# Substitutions in a nanobody against a SnoaL-like protein

The target is a SnoaL-like domain-containing protein from Mycobacteriaceae.

Target sequence: MTGLWSGRYRAEDVVSGDFVGHWPTRDVHGPAELQAVIDDVRRTFRDLQFVIDVGPLHDGDLVAGRWIGTGATRDGPVRYTGNDIIRIANGAIVEYWNGAARA

Starting nanobody, numbered sequentially along the chain: QVQLVQSGGGLVQAGGSLRLSCAASVRIYNLLGMGWYRQAPGKQRELVADILLTGTTRYADSGKGRFTISRDNAKNTVYLQMNRLKPEDTAVYYCHADFIFSEEPEAWGQGTQVTVSS

Modelled complex:
């Protein structure tokens, strides 16, 4: 999902209408809720950079990867790691499992 | 790593047409969008057109109505059909791809010169 945070794409152009995203604390349903998450990430973090640590890996309709992300907030620099799993079906992202954690 | 290989381009008279091709070297499992940017001398690289994972197409105003982007998923290839070309379309055209996961923010083709003479 690292490419999605670039802001070059609207959620509705890349995910399905029945999209479900699984964050550790809540699920995100559909393109509109995902767009709100993207907007929040882009408002909160500046200078987001990602390095792919493992992957991308694929098996059937699943794509997975581990990333290291860096950026800045109002409170200074931050570092995250993440393990993402994404299901792609019928030319769209239909499901996403977010495994991001602050390092 | 995905390699983007471009073909097409060249010299054409104003009003003419060209078709650019860009092929990915391997199957694309993690593509978010693929398309074309261009850069004229002394100018910034600008989006021309792209096609997204869902098949949605986007066009810059400068080529809207004259340019058509299409994708052949079986060949991992996108095409830019450019009609009614103008001298202002003269630039180096770069194929571009974004990925769901990317070590680099994006991948770029080698570039192809398009020259539109009056």
């Amino acid at each position: 999902m690292t490419g999605l945070w670039s802001g070059r794409y609207r959620a509705e152009d890349v995910v399905s209408g029945d999209f479900v995203g699984h964050w550790p604390t809540r699920d995100v349903h559909g393109p509109a809720e995902l767009q709100a998450v993207i907007d929040d990430v882009r408002r909160t973090f500046r200078d987001l950079q990602f390095v792919i640590d493992v992957g991308p890996l694929h098996d059937g309709d699943l794509v997975a990867g581990r990333w290291i992300g860096t950026g800045a907030t109002r409170d200074g620099p931050v570092r995250y790691t993440g393990n993402d799993i994404i299901r792609i079906a019928n030319g769209a992202i239909v499901e996403y499992w977010n495994g991001a954690a602050r390092a | 790593q995905v390699q983007l290989v471009q073909s097409g381009g060249g010299l054409v008279q104003a009003g003419g047409s060209l078709r650019l091709s860009c092929a990915a070297s391997v199957r694309i499992y993690n593509l978010l969008g693929m398309g074309w940017y261009r850069q004229a001398p002394g100018k910034q690289r600008e989006l021309v057109a792209d096609i997204l994972l869902t098949g949605t197409t986007r066009y810059a105003d400068s080529g809207k109505g004259r340019f058509t982007i299409s994708r052949d998923n079986a060949k991992n290839t996108v095409y830019l059909q450019m009609n009614r070309l103008k001298p202002e379309d003269t630039a180096v055209y770069y194929c571009h791809a974004d990925f769901i996961f990317s070590e680099e923010p994006e991948a770029w083709g080698q570039g192809t010169q398009v020259t539109v003479s009056s």

Every effect on binding described here, like every structure, is predicted by computation rather than measured.

## Trial 1: Phe99Trp

Phe99Trp, in the binder's CDR3 loop, is predicted to destabilize the complex relative to the starting design. Phe99 only grazes target Gly3, and with tryptophan the model cannot place the binder reliably. The larger ring may be hard to accommodate in this loop. The starting design remains the running best.

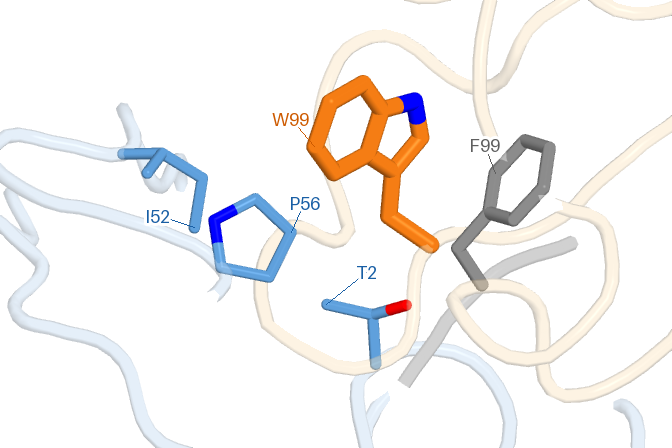
Phe99Trp, with the old side chain in gray, the new one in orange, and target Thr2, Ile52 and Pro56 in blue. The close-ups each come from a single predicted structure, whose polar contacts are dashed; a bond that most other predictions lack is treated as absent in the text.

## Trial 2: Thr54Lys

In CDR2, Thr54Lys is favored by the calculation and enters the running best. Threonine lies against target Asp13 and Val14 and hydrogen-bonds to the Asp13 backbone. Lysine extends the packing to target Val15 and Ala92 and bonds to the backbone of Glu12 and Val15, while binder Phe101 gains contact with target Trp67. The longer aliphatic chain probably covers this surface better.

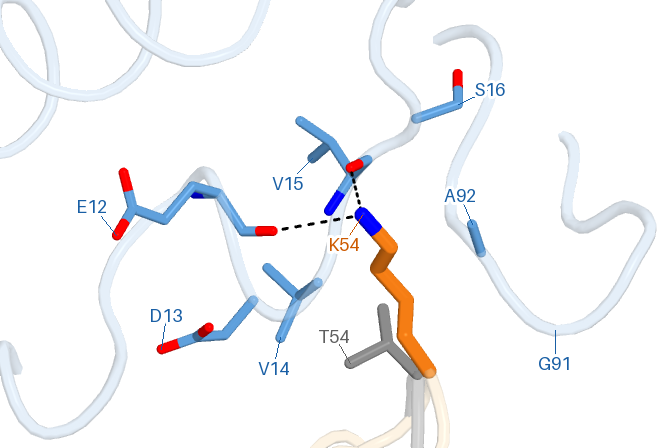
Thr54Lys beside target Glu12, Asp13, Val14, Val15 and Ala92.

## Trial 3: Pro105Tyr

The CDR3 substitution Pro105Tyr is predicted to be harmless but no improvement, so it is not kept. Proline scarcely reaches target Arg8, whereas tyrosine rests against target Gly3 and Ser6. Added contact alone evidently need not improve a design.

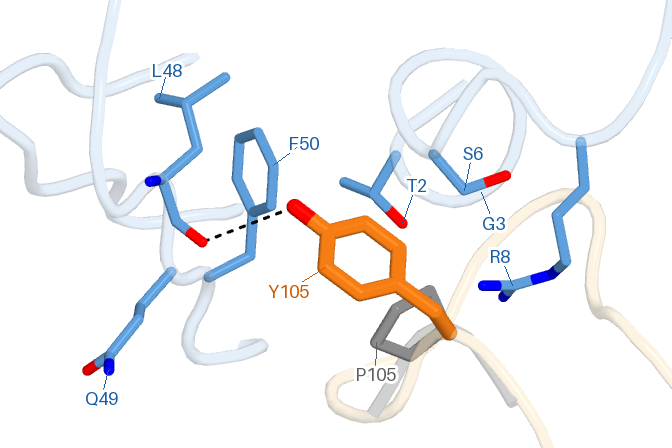
Pro105Tyr with target Gly3, Ser6 and Arg8.

## Trial 4: Ile100Gly

Ile100Gly, also in CDR3, is strongly disfavored and is discarded. Isoleucine meets the target's strand residues Ile86, Ile88 and Ile93, and its backbone pairs with that of target Thr2 and Gly3. The glycine variant has no dependable binding arrangement, plausibly because it both removes a hydrophobic anchor and loosens the loop.

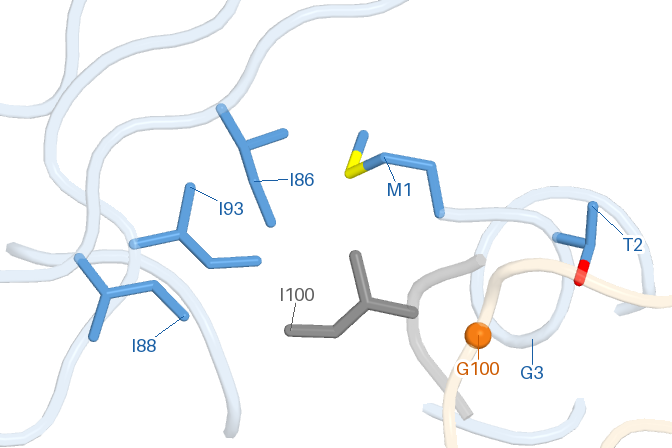
Ile100Gly among target Thr2, Gly3, Ile86, Ile88 and Ile93.

## Trial 5: Arg58Ala

With Arg58Ala in CDR2, the nanobody is much less likely to bind, by the model, and arginine stays. Its hydrogen bond to the backbone of target Arg8 is one that a methyl side chain cannot supply, and the variant's placement becomes uncertain. That bond may help fix the binder's orientation.

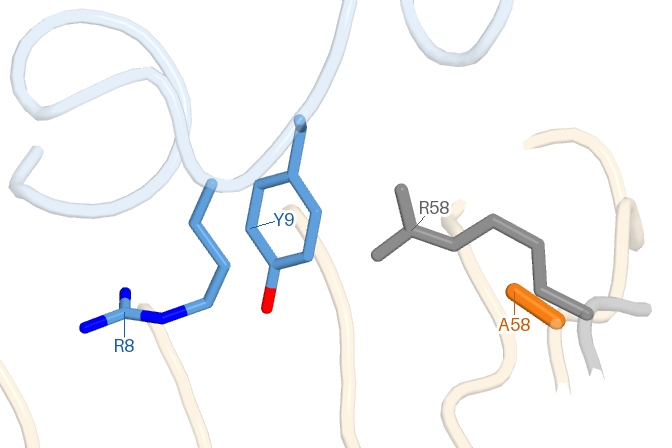
Arg58Ala near target Arg8 and Tyr9.

## Trial 6: Leu52Ala

Leu52Ala, in CDR2, is predicted to stabilize the complex greatly and joins Lys54 in the running best. Alanine touches target Tyr9 and Asp13, as leucine does. Around it, binder Tyr37 gains a hydrogen bond to target Arg8, and binder Asp50 and Ile100 reach target Tyr9 and Met1, respectively, although binder Asp98 loses its hydrogen bond to Tyr9. The smaller side chain seems to let the surfaces settle together.

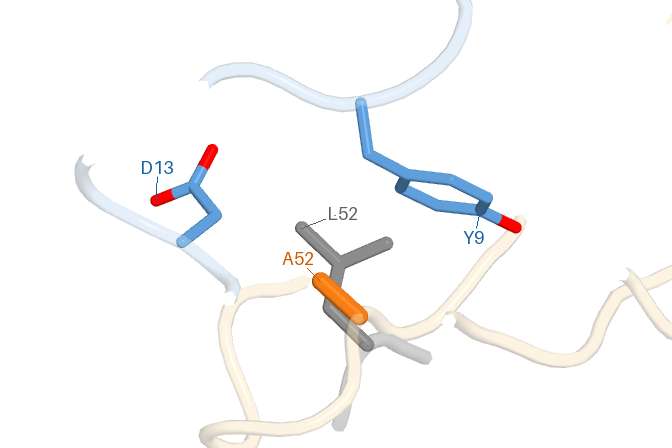
Leu52Ala facing target Tyr9 and Asp13.

## Trial 7: Gly33Met

In CDR1, Gly33Met is predicted to be very harmful and is dropped. Glycine makes only faint contact with target Tyr9. Methionine lies against that ring, but binder Asp50 and Ala52 lose it, and binder Leu53 loses target Val14. The added bulk probably displaces CDR2, a cost that a new backbone hydrogen bond between binder Lys54 and target Gly91 does not repay.

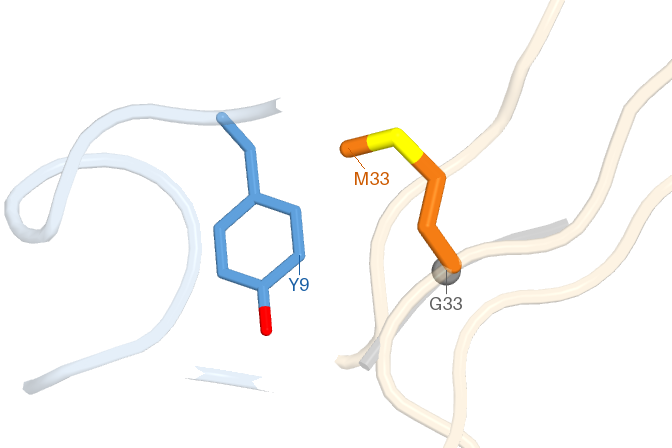
Gly33Met next to target Tyr9.

## Trial 8: Lys54Leu

Lys54Leu leaves predicted stability about the same, and the running best retains lysine. Leucine keeps the backbone pairing with target Asp13 and the packing against Asp13, Val14 and Ala92, but lacks the hydrogen bonds to target Glu12 and Val15. Aliphatic packing may matter more here than charge, although a new hydrogen bond between binder Asp50 and target Tyr9 could also compensate.

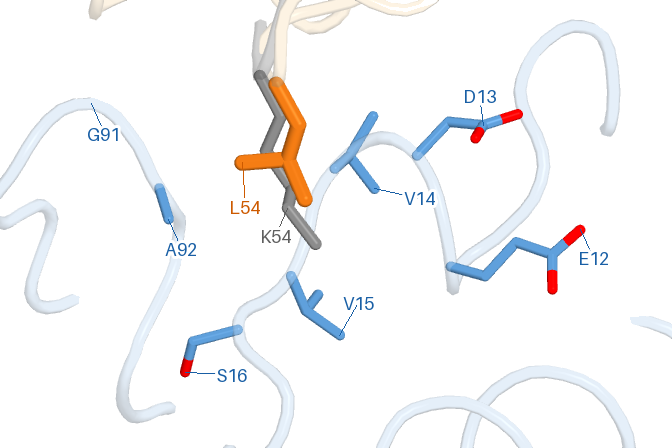
Lys54Leu with target Glu12, Asp13, Val14, Val15 and Ala92.

## Trial 9: Pro105Thr

The calculation is indifferent to Pro105Thr, which is not adopted. Proline skims target Gly3 and threonine skims target Thr2, so neither appears to contribute much to the interface.

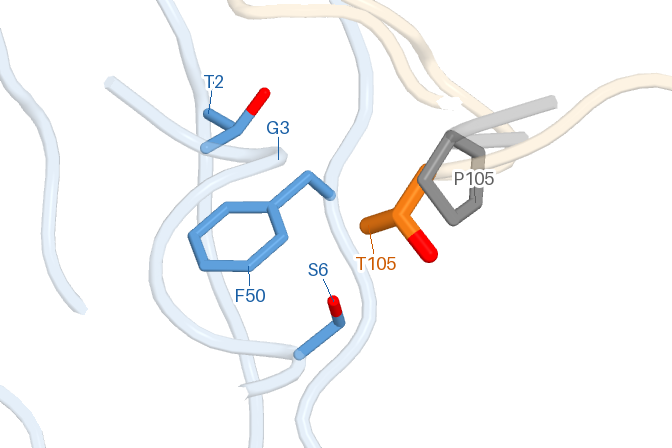
Pro105Thr near target Thr2 and Gly3.

## Trial 10: Leu53Glu

Leu53Glu, in CDR2, is predicted to destabilize the complex severely and is rejected. Leucine occupies a nonpolar patch formed by target Val14, Gly91, Ala92 and Ile93, while glutamate yields no trustworthy model of the complex. Burying a carboxylate there, close to target Asp13, would probably be costly.

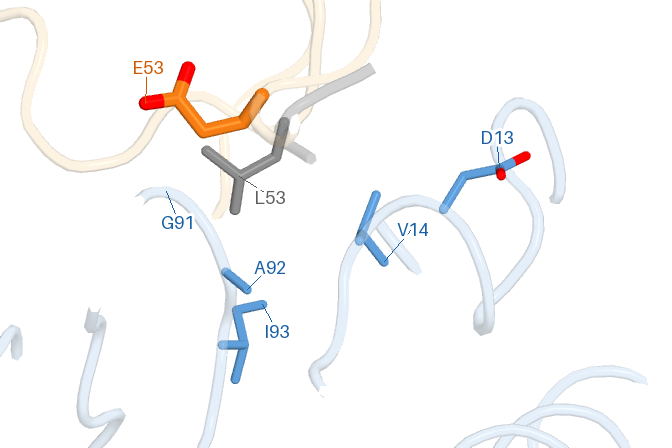
Leu53Glu amid target Asp13, Val14, Gly91, Ala92 and Ile93.

## Trial 11: Phe99Val

Phe99Val is predicted to be helpful and is carried forward with Ala52 and Lys54. Direct contact explains little, since phenylalanine merely brushes target Gly3, and valine target Met1. Elsewhere, binder Asn30 gains target His58, binder Leu32 gains target Met1, and binder Asp98 hydrogen-bonds to the target's Gly3 backbone. Binder Tyr37, Asp50 and Ile100 give up interactions with target Arg8, Tyr9 and Thr2, respectively. A compact hydrophobic residue may act indirectly, by shaping CDR3.

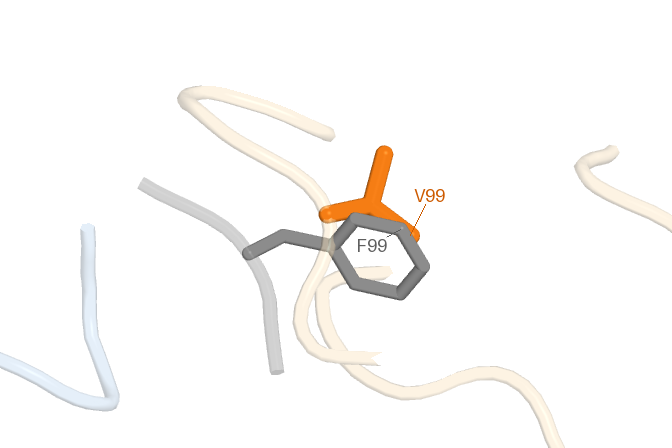
Phe99Val, with no target residue near enough to be drawn.

## Trial 12: Leu53Gly

The calculation strongly disfavors Leu53Gly, so leucine remains. Its packing against target Val14, Gly91, Ala92 and Ile93 dwindles to marginal contact, and binder Thr56 loses its hydrogen bond to target Asp13, though binder Tyr29 gains target Asn90. Together with the glutamate result, this suggests that the patch needs a hydrophobic side chain to fill it.

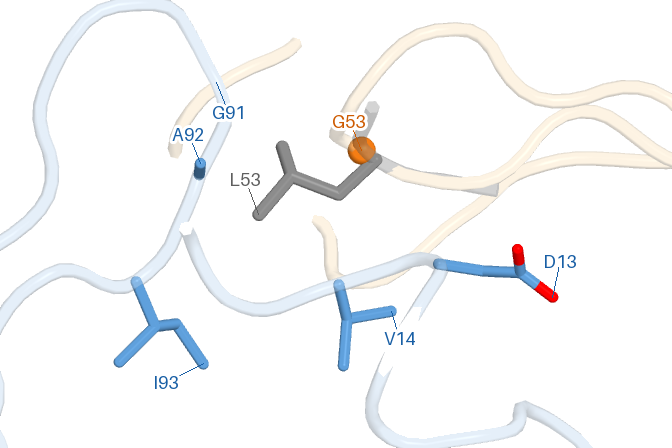
Leu53Gly beside target Val14, Gly91, Ala92 and Ile93.

## Trial 13: Gly33Tyr

Gly33Tyr makes binding far less likely, by the model, and is set aside. Unlike glycine, tyrosine presses against target Tyr9 and hydrogen-bonds to target Asp13. However, binder Ala52 again loses Tyr9, and binder Leu32 loses target Gly3 and Leu4. As with methionine, a large residue seems to win its contacts at its neighbors' expense.

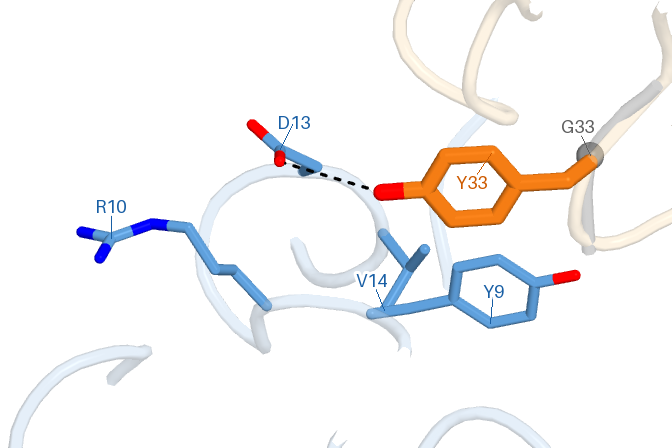
Gly33Tyr with target Tyr9, Arg10, Asp13 and Val14.

## Trial 14: Leu32Trp

In CDR1, Leu32Trp is predicted to be neutral, leaving the running best unchanged. Both side chains contact target Gly3, Leu4, Tyr9 and Val14, and tryptophan trades Met1 for Ile86 and Ile93. Binder Pro105 gains target Thr2, but binder Leu53 loses target Gly91, and binder Ile100 loses target Met1 and Ile86. The gains and losses apparently cancel.

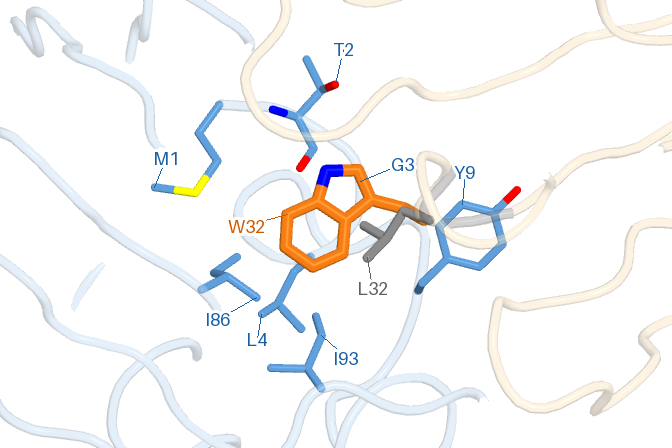
Leu32Trp among target Gly3, Leu4, Tyr9, Ile86 and Ile93.

## Trial 15: Pro105Arg

Pro105Arg is predicted to be harmful and is not retained. Proline hardly meets target Thr2, whereas arginine lies along target Thr2 and Phe50 and hydrogen-bonds to the latter's backbone. Meanwhile, binder Glu103 loses its packing against target Ile52, Asp53 and Val54. The new attachment may draw CDR3 away from this strand.

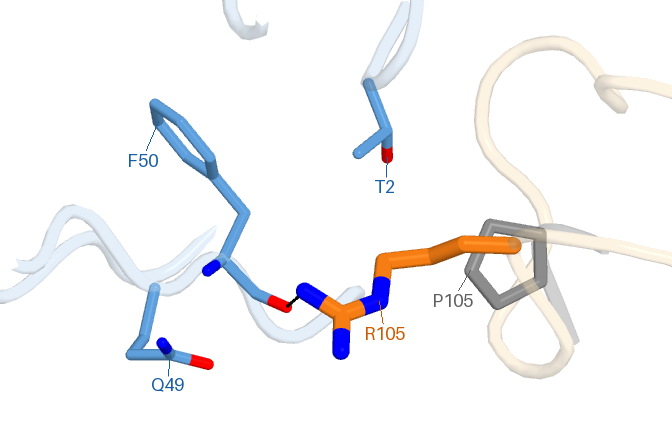
Pro105Arg near target Thr2, Gln49 and Phe50.

## Trial 16: Val99Thr

Val99Thr is disfavored by the calculation, and valine stays. Slight contact with target Met1 gives way to equally slight contact with target Gly3. Binder Asn30 loses target His58, and binder Leu32 and Phe101 lose target Met1, while other contacts form around target Arg8 and Tyr9. Because threonine resembles valine in shape, its polar hydroxyl is the likely cause, perhaps through a shift in the loop.

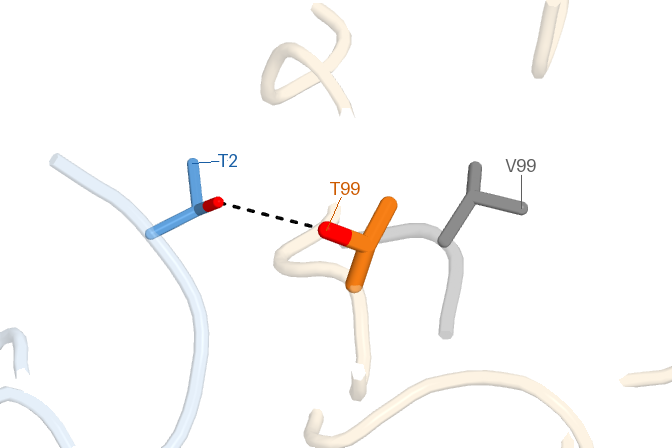
Val99Thr alongside target Thr2.

## Trial 17: Lys54His

Lys54His is predicted to destabilize the complex greatly and is discarded. Histidine still contacts target Asp13 and Ala92, but loses the packing against Val14 and Val15 and the hydrogen bonds to Glu12 and Val15. The contacts gained with Val99 also disappear, though binder Asp50 and Phe101 gain target Tyr9 and Ile52, respectively. Since leucine forgoes the same hydrogen bonds without penalty, poor fit of the rigid, polar ring is the likelier explanation.

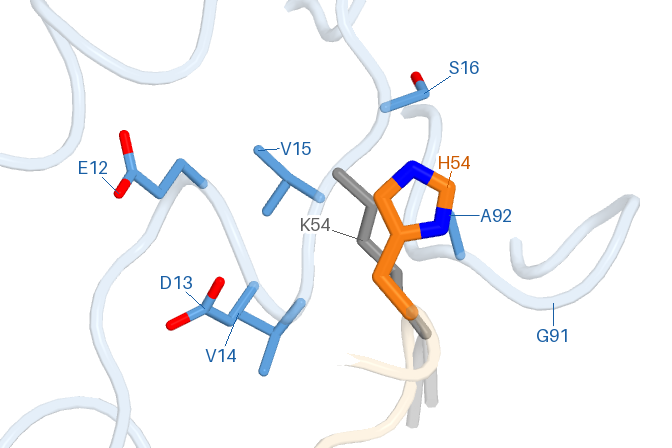
Lys54His beside target Glu12, Asp13, Val14, Val15 and Ala92.

## The design with Leu52Ala, Thr54Lys and Phe99Val

The best design overall combines these substitutions. Its interface is modelled with confidence, and the calculation favors it far above the starting nanobody.

Final sequence: QVQLVQSGGGLVQAGGSLRLSCAASVRIYNLLGMGWYRQAPGKQRELVADIALKGTTRYADSGKGRFTISRDNAKNTVYLQMNRLKPEDTAVYYCHADVIFSEEPEAWGQGTQVTVSS

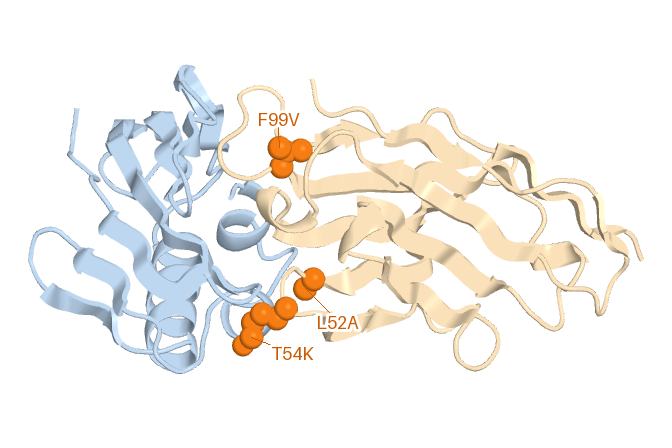
The final complex, with the target in pale blue, the binder in pale orange, and binder Ala52, Lys54 and Val99 as orange spheres.

The predictions favor a binder that covers the target's nonpolar surfaces with hydrophobic side chains. Binder Leu53 fills the patch around target Val14 and Ile93, while binder Ile100 and the untested Phe101 cover the strands at target Val63 and Ile86. Binder position 32 accepts leucine or tryptophan against target Leu4 and Tyr9. Polar contacts center on target Arg8, whose backbone bonds to binder Arg58 and whose side chain forms salt bridges with binder Asp98 and Glu106, both untested.

Near target Tyr9, the model prefers small residues: glycine at binder position 33 and alanine at 52. Position 54 does best with lysine or leucine, and position 99 with compact, nonpolar valine, while no replacement tried improves on Pro105. The calculations argue against stripping the side chains from binder positions 53, 58 or 100, and against bulk at 33, glutamate at 53, histidine at 54, tryptophan or threonine at 99, and arginine at 105.